Reading the interface between a nanobody and the thioester hydrolase YbgC

The target is YbgC, a bacterial acyl-CoA thioester hydrolase, and the sequence used may be one domain of it. The binder is a nanobody, a single antibody domain that meets its target mainly through three loops, CDR1, CDR2 and CDR3.

Target sequence: MIESRSQITVRYAETDMMGIVYHGNYLPWFEVGRTTLLKECGFPYRELESQGYLLPVIELGVKYQRPALYDDTLTIITRLKERPSLRIHLEYEVRRGDELLVTGFTTHVFINKAGEPVRPPATLVARMQELFAP
Starting nanobody sequence: EVQLAESGGGLVEPGGSLRLSCAASGRFLKLHLMGWGRQAPGKQRELVATIEYRGYPYYVDSVKGRFTISRDNAKNTVYLQMNSLKPEDTAVYYCNALYDYDPDKITSSWGQGTQVTVSS

This is the structural model for those sequences.
């Protein structure tokens, strides 16, 4: 299992009039966690994109348990529990200290800039085999 | 198999707007990702925008803030609202769908395309 941690502070623009984070705003935070995890594995999104790879979300789910509020400091915990094959599956937790606020997942596929699905970069496959080796 | 039928293309002045639509039909279990690519004369097709089943969008930088993608899952239809159009947006716009075939294969389908022309 590979895990990364990212920290964010909730901004006013991310909340409604009552200071409660919009339901849709957790997805950009999942993106922060995902890009951080991949960067820590050696695959910053910028580098993947320069090599002609895009990584769209093809499936997602979010479970809202407690709201995040304006000016909260949140930890985004991102986990890659299984070695990727054609797809990358990521799981997320959003916490305020020890308090679990939101859980979710995203599933991704690699596509090229023409919009066609492609196999993951060979270097990424090799690296993931190393990281998931017993 | 998935078939895709685009509509909504046309001729528009710079700064104008168009709304493209695309209906999917045929055999599929779930349309995970729907989207749009475009091909200008003499260029390779490029991705424009995608939207996954629950409505999470992706845009390439050149259209971000000007184009809005949406989908209606009950109609298996994707829409592209194109605002602040520029001559550089002139292209044939193709609808795209990515759908499940099996756990280890993603199947892609493309439509016939609809012409968008932004006169300078």
């Amino acid at each position: 299992m590979i895990e990364s941690r990212s920290q964010i502070t909730v901004r006013y623009a991310e909340t409604d009039m009552m200071g409660i984070v919009y339901h849709g705003n957790y997805l950009p935070w999942f993106e922060v966690g995902r890009t951080t995890l991949l960067k820590e594995c050696g695959f910053p999104y910028r580098e993947l994109e320069s090599q002609g790879y895009l990584l769209p979300v093809i499936e997602l789910g979010v479970k809202y348990q407690r709201p995040a509020l304006y000016d909260d400091t949140l930890t985004i915990i991102t986990r890659l529990k299984e070695r990727p094959s054609l797809r990358i599956h990521l799981e997320y937790e959003v916490r305020r200290g020890d308090e679990l606020l939101v859980t979710g997942f995203t599933t991704h596929v690699f596509i090229n800039k023409a919009g066609e699905p492609v196999r993951p970069p060979a270097t990424l496959v090799a690296r993931m085999q190393e990281l998931f080796a017993p | 198999e998935v078939q895709l039928a685009e509509s909504g293309g046309g001729l528009v002045e710079p700064g104008g707007s168009l709304r493209l639509s695309c209906a999917a039909s045929g055999r599929f279990l779930k349309l995970h990702l729907m989207g749009w690519g475009r091909q200008a004369p003499g260029k390779q097709r490029e991705l424009v925008a995608t939207i996954e089943y629950r409505g999470y969008p992706y845009y390439v930088d050149s259209v971000k803030g000007r184009f809005t993608i949406s989908r209606d899952n009950a109609k298996n239809t994707v829409y592209l609202q194109m605002n602040s159009l520029k001559p550089e947006d002139t292209a044939v716009y193709y609808c795209n769908a990515l759908y499940d075939y099996d756990p280890d294969k993603i199947t892609s389908s493309w439509g016939q395309g609809t012409q968008v022309t932004v006169s300078s």

Nothing here was tested at the bench: the structures and the effects on binding are all model predictions. Residues are numbered straight along each chain, not by an antibody scheme.

The modelled site on YbgC has two neighboring parts. One is a strand, Ile58 to Leu60, with the loop residues Leu54, Pro56 and Val57 before it and Leu27 from a helix close by. The other is built from loops: Leu86, Arg87, Val109, Ile111 and the stretch from Lys113 to Pro117. Much of this surface is greasy, but it has charges at Glu59, Arg87 and Glu116, and exposed backbone that can hydrogen-bond.

In the starting design, CDR1 and CDR2 covered the first part. The binder's Leu33 sat on Pro56 and Ile58, Tyr56 on Leu27, Val57 and Leu60, and Lys30 paired with Glu59. CDR3 covered the second, with Asp100 in a salt bridge to Arg87. Framework residues Arg45, Leu47 and Trp110 held the stretch from Lys113 to Glu116. Each variant below was compared with the best design so far, called the parent.

The first variant, D100M/D104T/I106Y/S108H, changed four CDR3 residues. Of the two, the parent was predicted to be the better binder, by a wide margin. In the parent, Asp100 paired with Arg87, Ile106 lay on Arg87 and Pro117, Ser108 touched Pro117, and Asp104 only grazed Leu86. The variant's modelled pose was too uncertain to show what replaced those contacts. Losing the negative charge opposite Arg87 may have hurt, but four swaps came together and none can be singled out. The parent stayed.

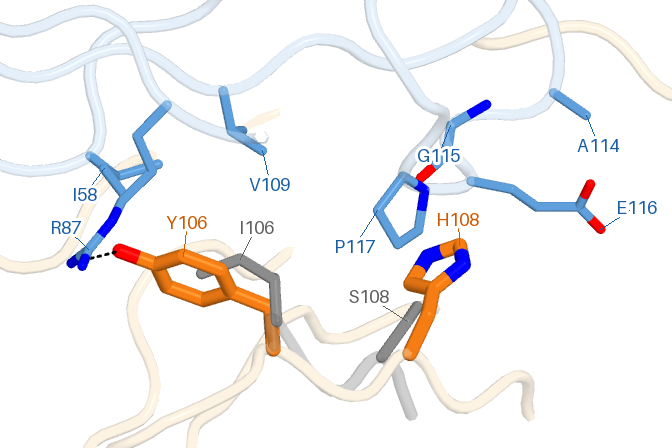
Close-up of I106Y and S108H near target residues Ile58, Arg87, Val109, Gly115 and Pro117, with the old side chains gray, the new ones orange and the target's residues blue. Throughout, dashed lines are the polar contacts of just the one model drawn; some don't hold up in repeat predictions, and the text doesn't count them.

Next came L98Y, a single swap in CDR3. Grafting it onto the parent was predicted to improve the grip on the target. The old Leu98 had only skimmed Val109, Ile111 and Gly115. Tyr98 lay against Ile111, Gly115 and Pro117, and its side chain hydrogen-bonded to the backbone of Gly115. A likely reason is that tyrosine offers both a broad ring for the greasy surface and a polar group for the exposed backbone. L98Y was carried forward, making this variant the new parent.

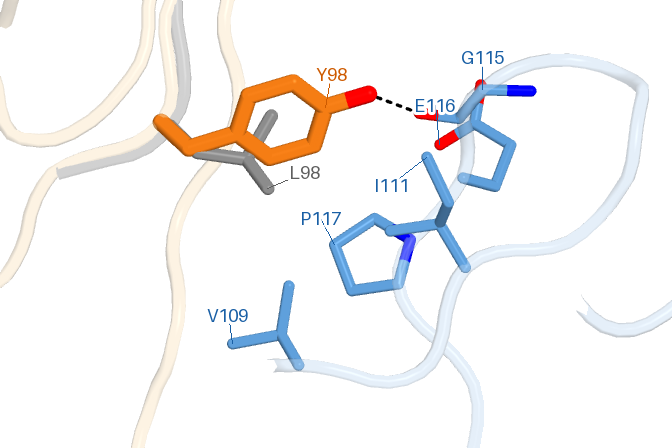
Close-up of L98Y beside target residues Val109, Ile111, Gly115, Glu116 and Pro117.

The L33I/Y56T variant touched CDR1 and CDR2. Incorporating the two swaps was predicted to reduce affinity. Leu33 had packed on Pro56 and Ile58, while Ile33 kept only Pro56. Tyr56 had covered Leu27, Val57 and Leu60, and Thr56 held no steady contact. Threonine is probably too small to fill the space of a tyrosine ring, though this pair alone cannot say which swap cost more. The parent was kept.

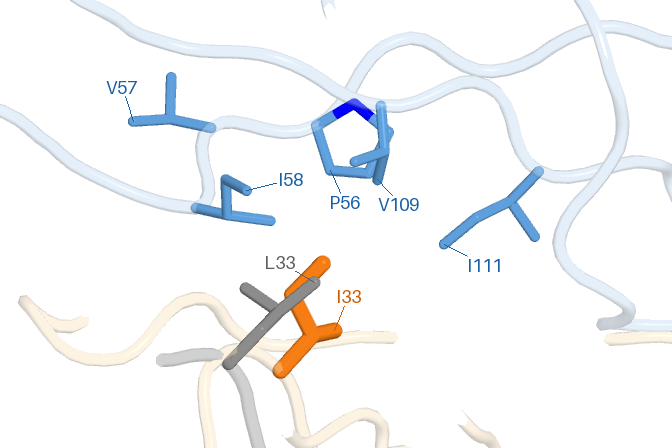
Close-up of L33I with target residues Pro56, Val57, Ile58, Val109 and Ile111.

R54E reversed a charge in CDR2. Here is how the variant came out: it was predicted to bind about the same. Arg54 had packed on Leu60, and so did Glu54, although Leu33 nearby lost its contact with Ile58. Since either charge gave a similar result, the packing on Leu60 may have mattered more here than the sign of the charge. With nothing gained, the parent stayed as it was.

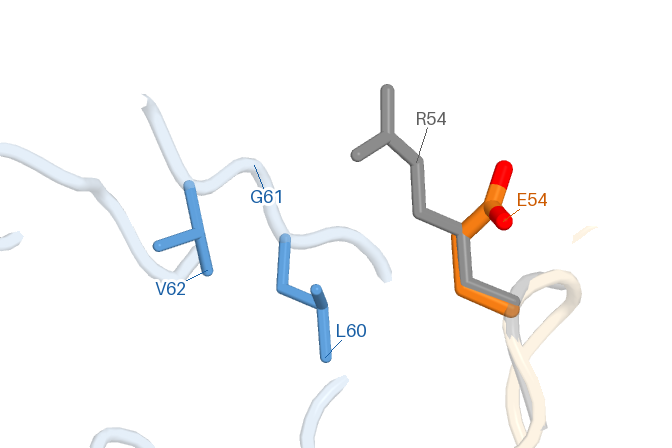
Close-up of R54E near target residues Leu60, Gly61 and Val62.

The next variant, Y98F/P103M/K105S/I106F, returned to CDR3. Of the two, the parent was again the predicted better binder. Phe98 kept the packing on Ile111, Gly115 and Pro117 but lost the hydrogen bond to Gly115, as phenylalanine lacks tyrosine's hydroxyl. Met103 lost the backbone hydrogen bond that Pro103 had made to Arg87. Ser105 still grazed Arg87 but no longer Leu86, and Phe106 traded contact with Arg87 for contact with Ile58. The lost hydrogen bonds are a plausible cause, but the swaps were not separated. None was kept.

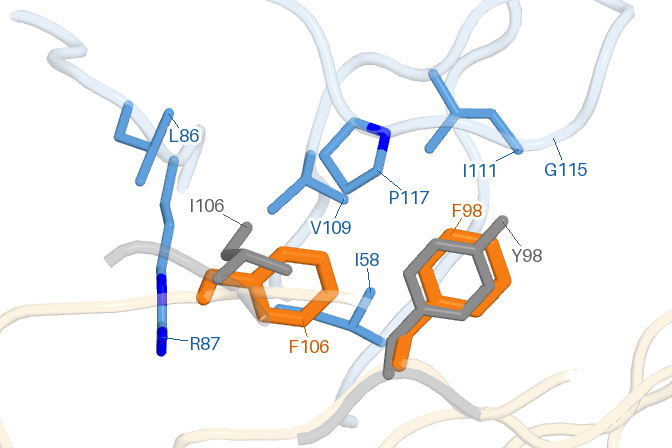
Close-up of Y98F and I106F among target residues Ile58, Arg87, Val109, Ile111, Gly115 and Pro117.

E52M/Y98L paired a CDR2 swap with one in CDR3. Grafting it onto the parent was predicted to loosen the grip on the target. Met52 covered Val57, Ile58 and Leu60 as Glu52 had, and added Glu59. Leu98 kept only Pro117 and gave up the hydrogen bond to Gly115. Leu47 and Arg54 also lost packing. The poorer contacts at position 98 may explain the drop, though the effect of Met52 remains unknown. The parent held its place.

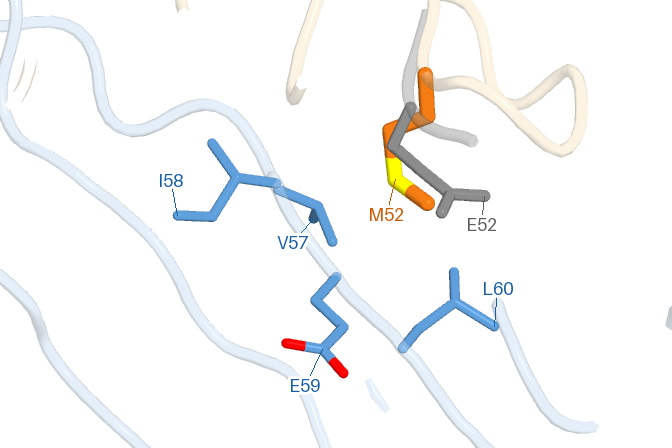
Close-up of E52M with target residues Val57, Ile58, Glu59 and Leu60.

L33I was then tried alone. Incorporating it was predicted to reduce affinity. The contacts do not explain this well: Ile33 still packed on Pro56 and Ile58 and even gained Val57, while Glu52 lost its contact with Ile58. Isoleucine is as greasy as leucine but branches closer to the backbone, so the difference may be one of shape. Leu33 was retained.

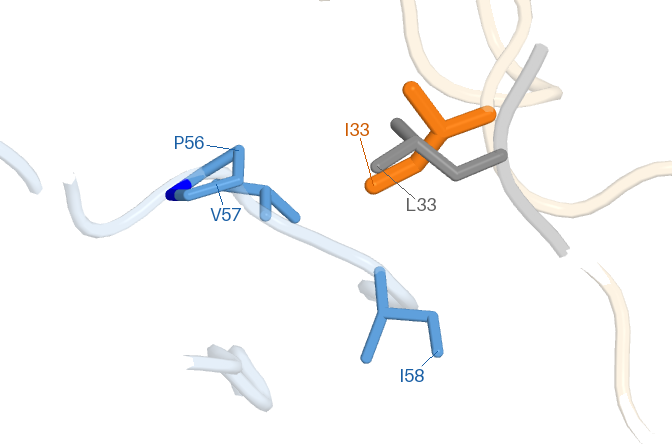
Close-up of L33I against target residues Pro56, Val57 and Ile58.

Y53R/Y98L/D102S/I106L spread four swaps over CDR2 and CDR3. The outcome for this variant was a predicted affinity about the same as the parent's. Position 53 made no steady contact before or after, and Asp102 had only brushed Arg87. Leu98 kept Pro117 but lost the hydrogen bond to Gly115, and Leu106 kept Val109 and Pro117 but not Arg87. Meanwhile, the side chain of Ser108 gained a hydrogen bond to the backbone of Gly115, which may have offset the one lost from Tyr98. The parent was not replaced.

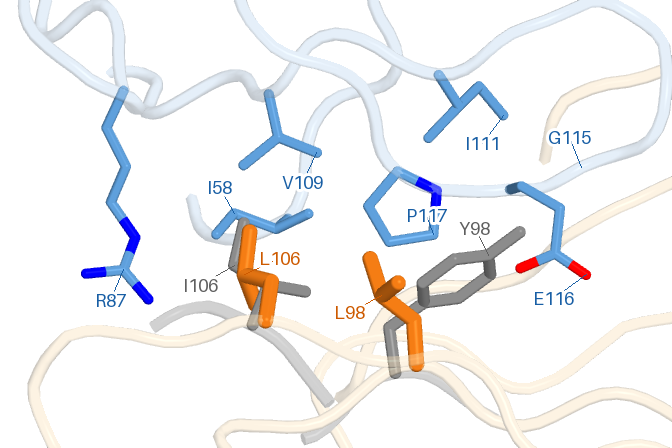
Close-up of Y98L and I106L by target residues Arg87, Val109, Ile111, Gly115 and Pro117.

L33N/Y98E put polar groups at two packed positions, one in CDR1 and one in CDR3. Of the two, the parent was predicted to be the better binder, and by far. Leu33 had rested on Pro56 and Ile58, and Tyr98 on Ile111, Gly115 and Pro117. The variant had no pose reliable enough to read new contacts from. Polar asparagine and charged glutamate probably suit these greasy surroundings poorly, though their separate costs are unknown. Both were dropped.

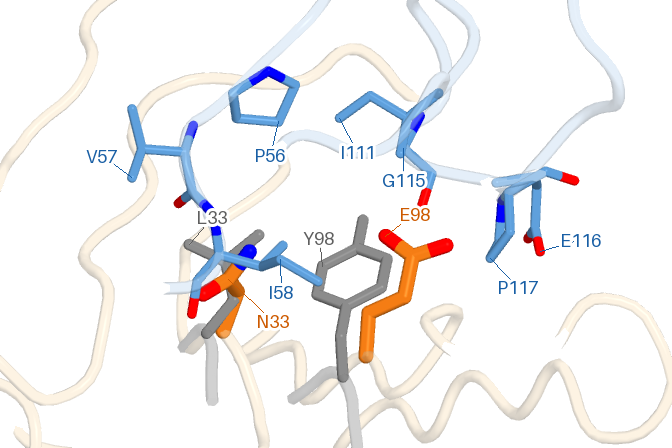
Close-up of L33N and Y98E, laid onto the earlier design's pose, near target residues Pro56, Ile58, Ile111, Gly115 and Pro117.

E52Y/Y58R changed two CDR2 residues. Grafting it onto the parent was predicted to loosen the grip on the target. On paper the swaps looked productive: Tyr52 kept the packing of Glu52, added Glu59 and hydrogen-bonded to the backbone of Leu60, while Arg58 formed a salt bridge with the target's Glu31. Yet Tyr58's packing on Leu54 was gone, and Leu33, Leu47 and Arg54 each lost a contact. Perhaps the new polar contacts did not repay that lost packing. The parent went on unchanged.

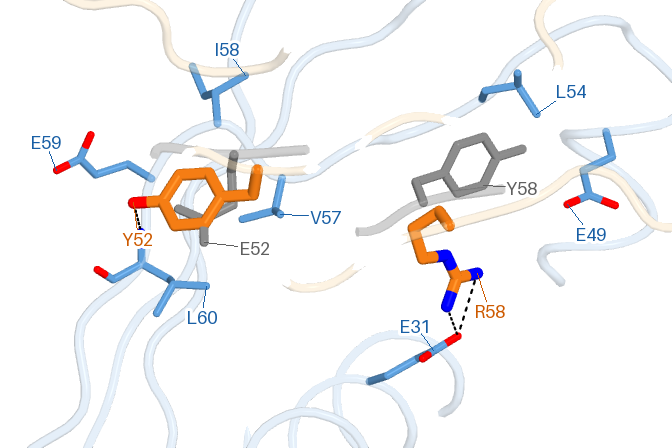
Close-up of E52Y and Y58R with target residues Glu31, Leu54, Val57, Ile58, Glu59 and Leu60.

E52N/R54Q/P57A/S108A made three swaps in CDR2 and one in CDR3. Incorporating them was predicted to boost affinity. Asn52 gave up packing on Val57 and Leu60 but gained a side-chain hydrogen bond to the backbone of Val57. Gln54 kept Leu60 and hydrogen-bonded to its backbone, and the neighboring Tyr53 now reached Glu59. Ala108 still touched Pro117, and position 57 made no steady contact either way. Short, uncharged amides may suit the exposed strand backbone, though credit cannot be divided among the four. All were carried forward in a new parent.

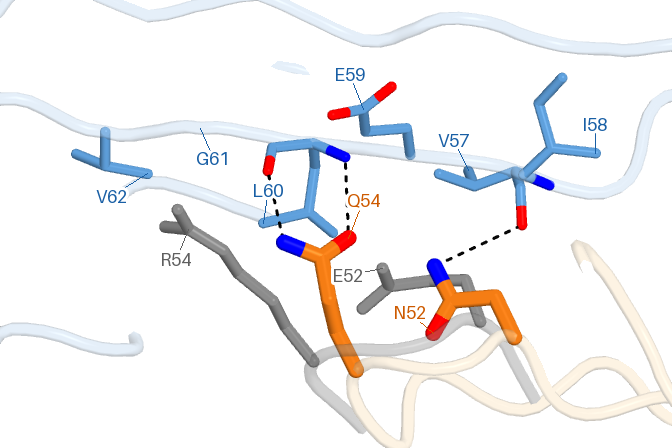
Close-up of E52N and R54Q along target residues Val57, Ile58, Glu59 and Leu60.

Y58M/I106F joined a CDR2 swap to one in CDR3. The news for this variant was good: it was predicted to bind better than the parent. Tyr58 had packed on Leu54, and Met58 packed on Pro56 instead. Phe106 covered Val109 and Pro117, as Ile106 had. The backbone of Pro103 regained its hydrogen bond to Arg87, while Lys30 lost its salt bridge with Glu59. Greasy side chains fit this greasy surface, but the two swaps were not tested apart. Both were kept, giving another new parent.

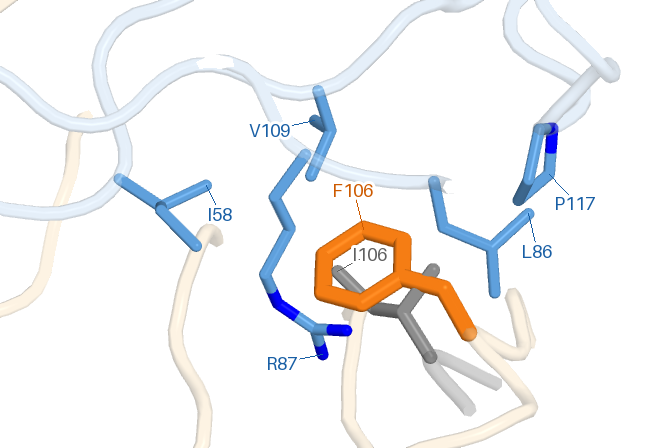
Close-up of I106F near target residues Ile58, Arg87, Val109 and Pro117.

Q54F was a single swap in CDR2. Of the two, the parent was predicted to be much the better binder. Phe54 still packed on Glu59 and Leu60, but the side-chain hydrogen bond to the backbone of Leu60 was lost, and Asn52 no longer packed on Ile58. Phenylalanine has no polar group to replace that bond, which probably contributed to the large drop. Gln54 stayed.

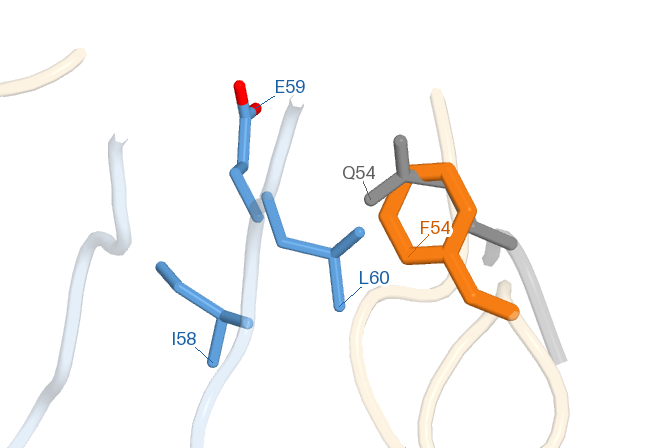
Close-up of Q54F with target residues Ile58, Glu59 and Leu60.

Q54R/Y98D/D100N/T107S combined one CDR2 swap with three in CDR3. Grafting it onto the parent was predicted to loosen the grip severely. The parent's Gln54 and Tyr98 each hydrogen-bonded to target backbone, Asp100 paired with Arg87, and Thr107 merely grazed Pro117. The variant's pose was too unsure to show their replacements. Asparagine has no charge to pair with Arg87, one possible reason among several. No swap was adopted.

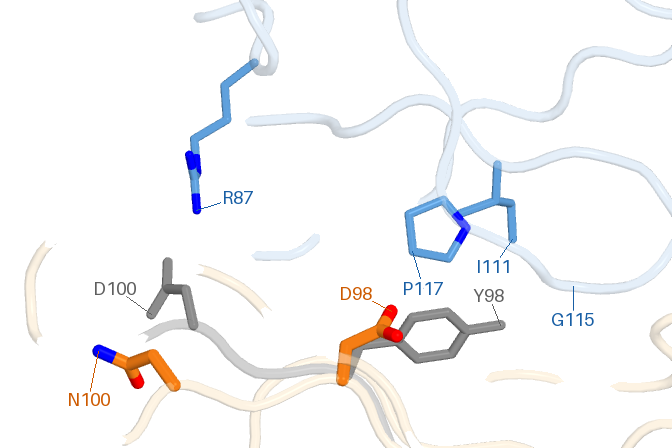
Close-up of Y98D and D100N, laid onto the earlier design's pose, beside target residues Arg87, Ile111, Gly115 and Pro117.

D100T/F106Y altered two CDR3 residues near Arg87. Incorporating them was predicted to reduce affinity. Thr100 made no steady contact, so the salt bridge was lost. Tyr106 hydrogen-bonded to Arg87 and touched Ile58, but gave up Pro117. The new hydrogen bond probably did not make up for the lost charge pair. The parent remained.

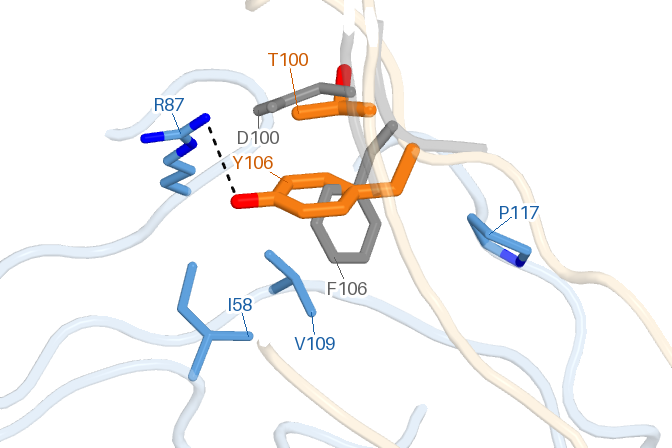
Close-up of D100T and F106Y around target residues Ile58, Arg87, Val109 and Pro117.

The best design overall was therefore the Y58M/I106F variant, which also carried L98Y and E52N/R54Q/P57A/S108A. It was predicted to bind far better than the starting nanobody, with a confidently modelled interface.

Final nanobody sequence: EVQLAESGGGLVEPGGSLRLSCAASGRFLKLHLMGWGRQAPGKQRELVATINYQGYAMYVDSVKGRFTISRDNAKNTVYLQMNSLKPEDTAVYYCNAYYDYDPDKFTASWGQGTQVTVSS

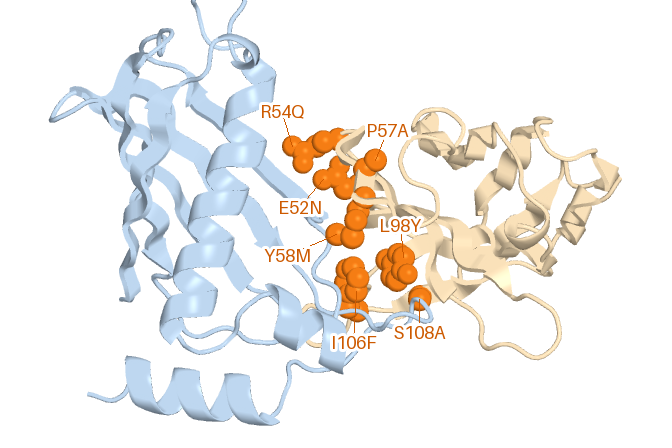
The whole final complex, with YbgC in pale blue, the nanobody in pale orange and the side chains that differ from the start as orange spheres.

For this target, the predictions favor a binder that covers the greasy patches while answering the exposed backbone and Arg87. Position 98 is the clearest case: tyrosine beat leucine on its own, and the variants carrying glutamate or aspartate there fell far behind, though always with other swaps. Position 33 favors leucine, since even isoleucine alone did worse. Position 54 favors a polar side chain that can lie on Leu60; glutamine served in the best design, and phenylalanine alone was costly.

Other lessons are less certain. Aspartate at 100 looks worth keeping for Arg87, as every variant that replaced it did worse, but never by that change alone. Asparagine at 52, methionine at 58, phenylalanine at 106 and alanine at 108 all belong to the best design, yet each arrived in company, and phenylalanine at 106 also appeared in a weaker variant. Tyrosine at 56 and the framework's Arg45, Leu47 and Trp110 keep useful modelled contacts, so they are sensible to preserve. What the predictions advise against is charge at 98, a purely greasy ring at 54, and giving up established packing or the Arg87 salt bridge for a new polar contact elsewhere.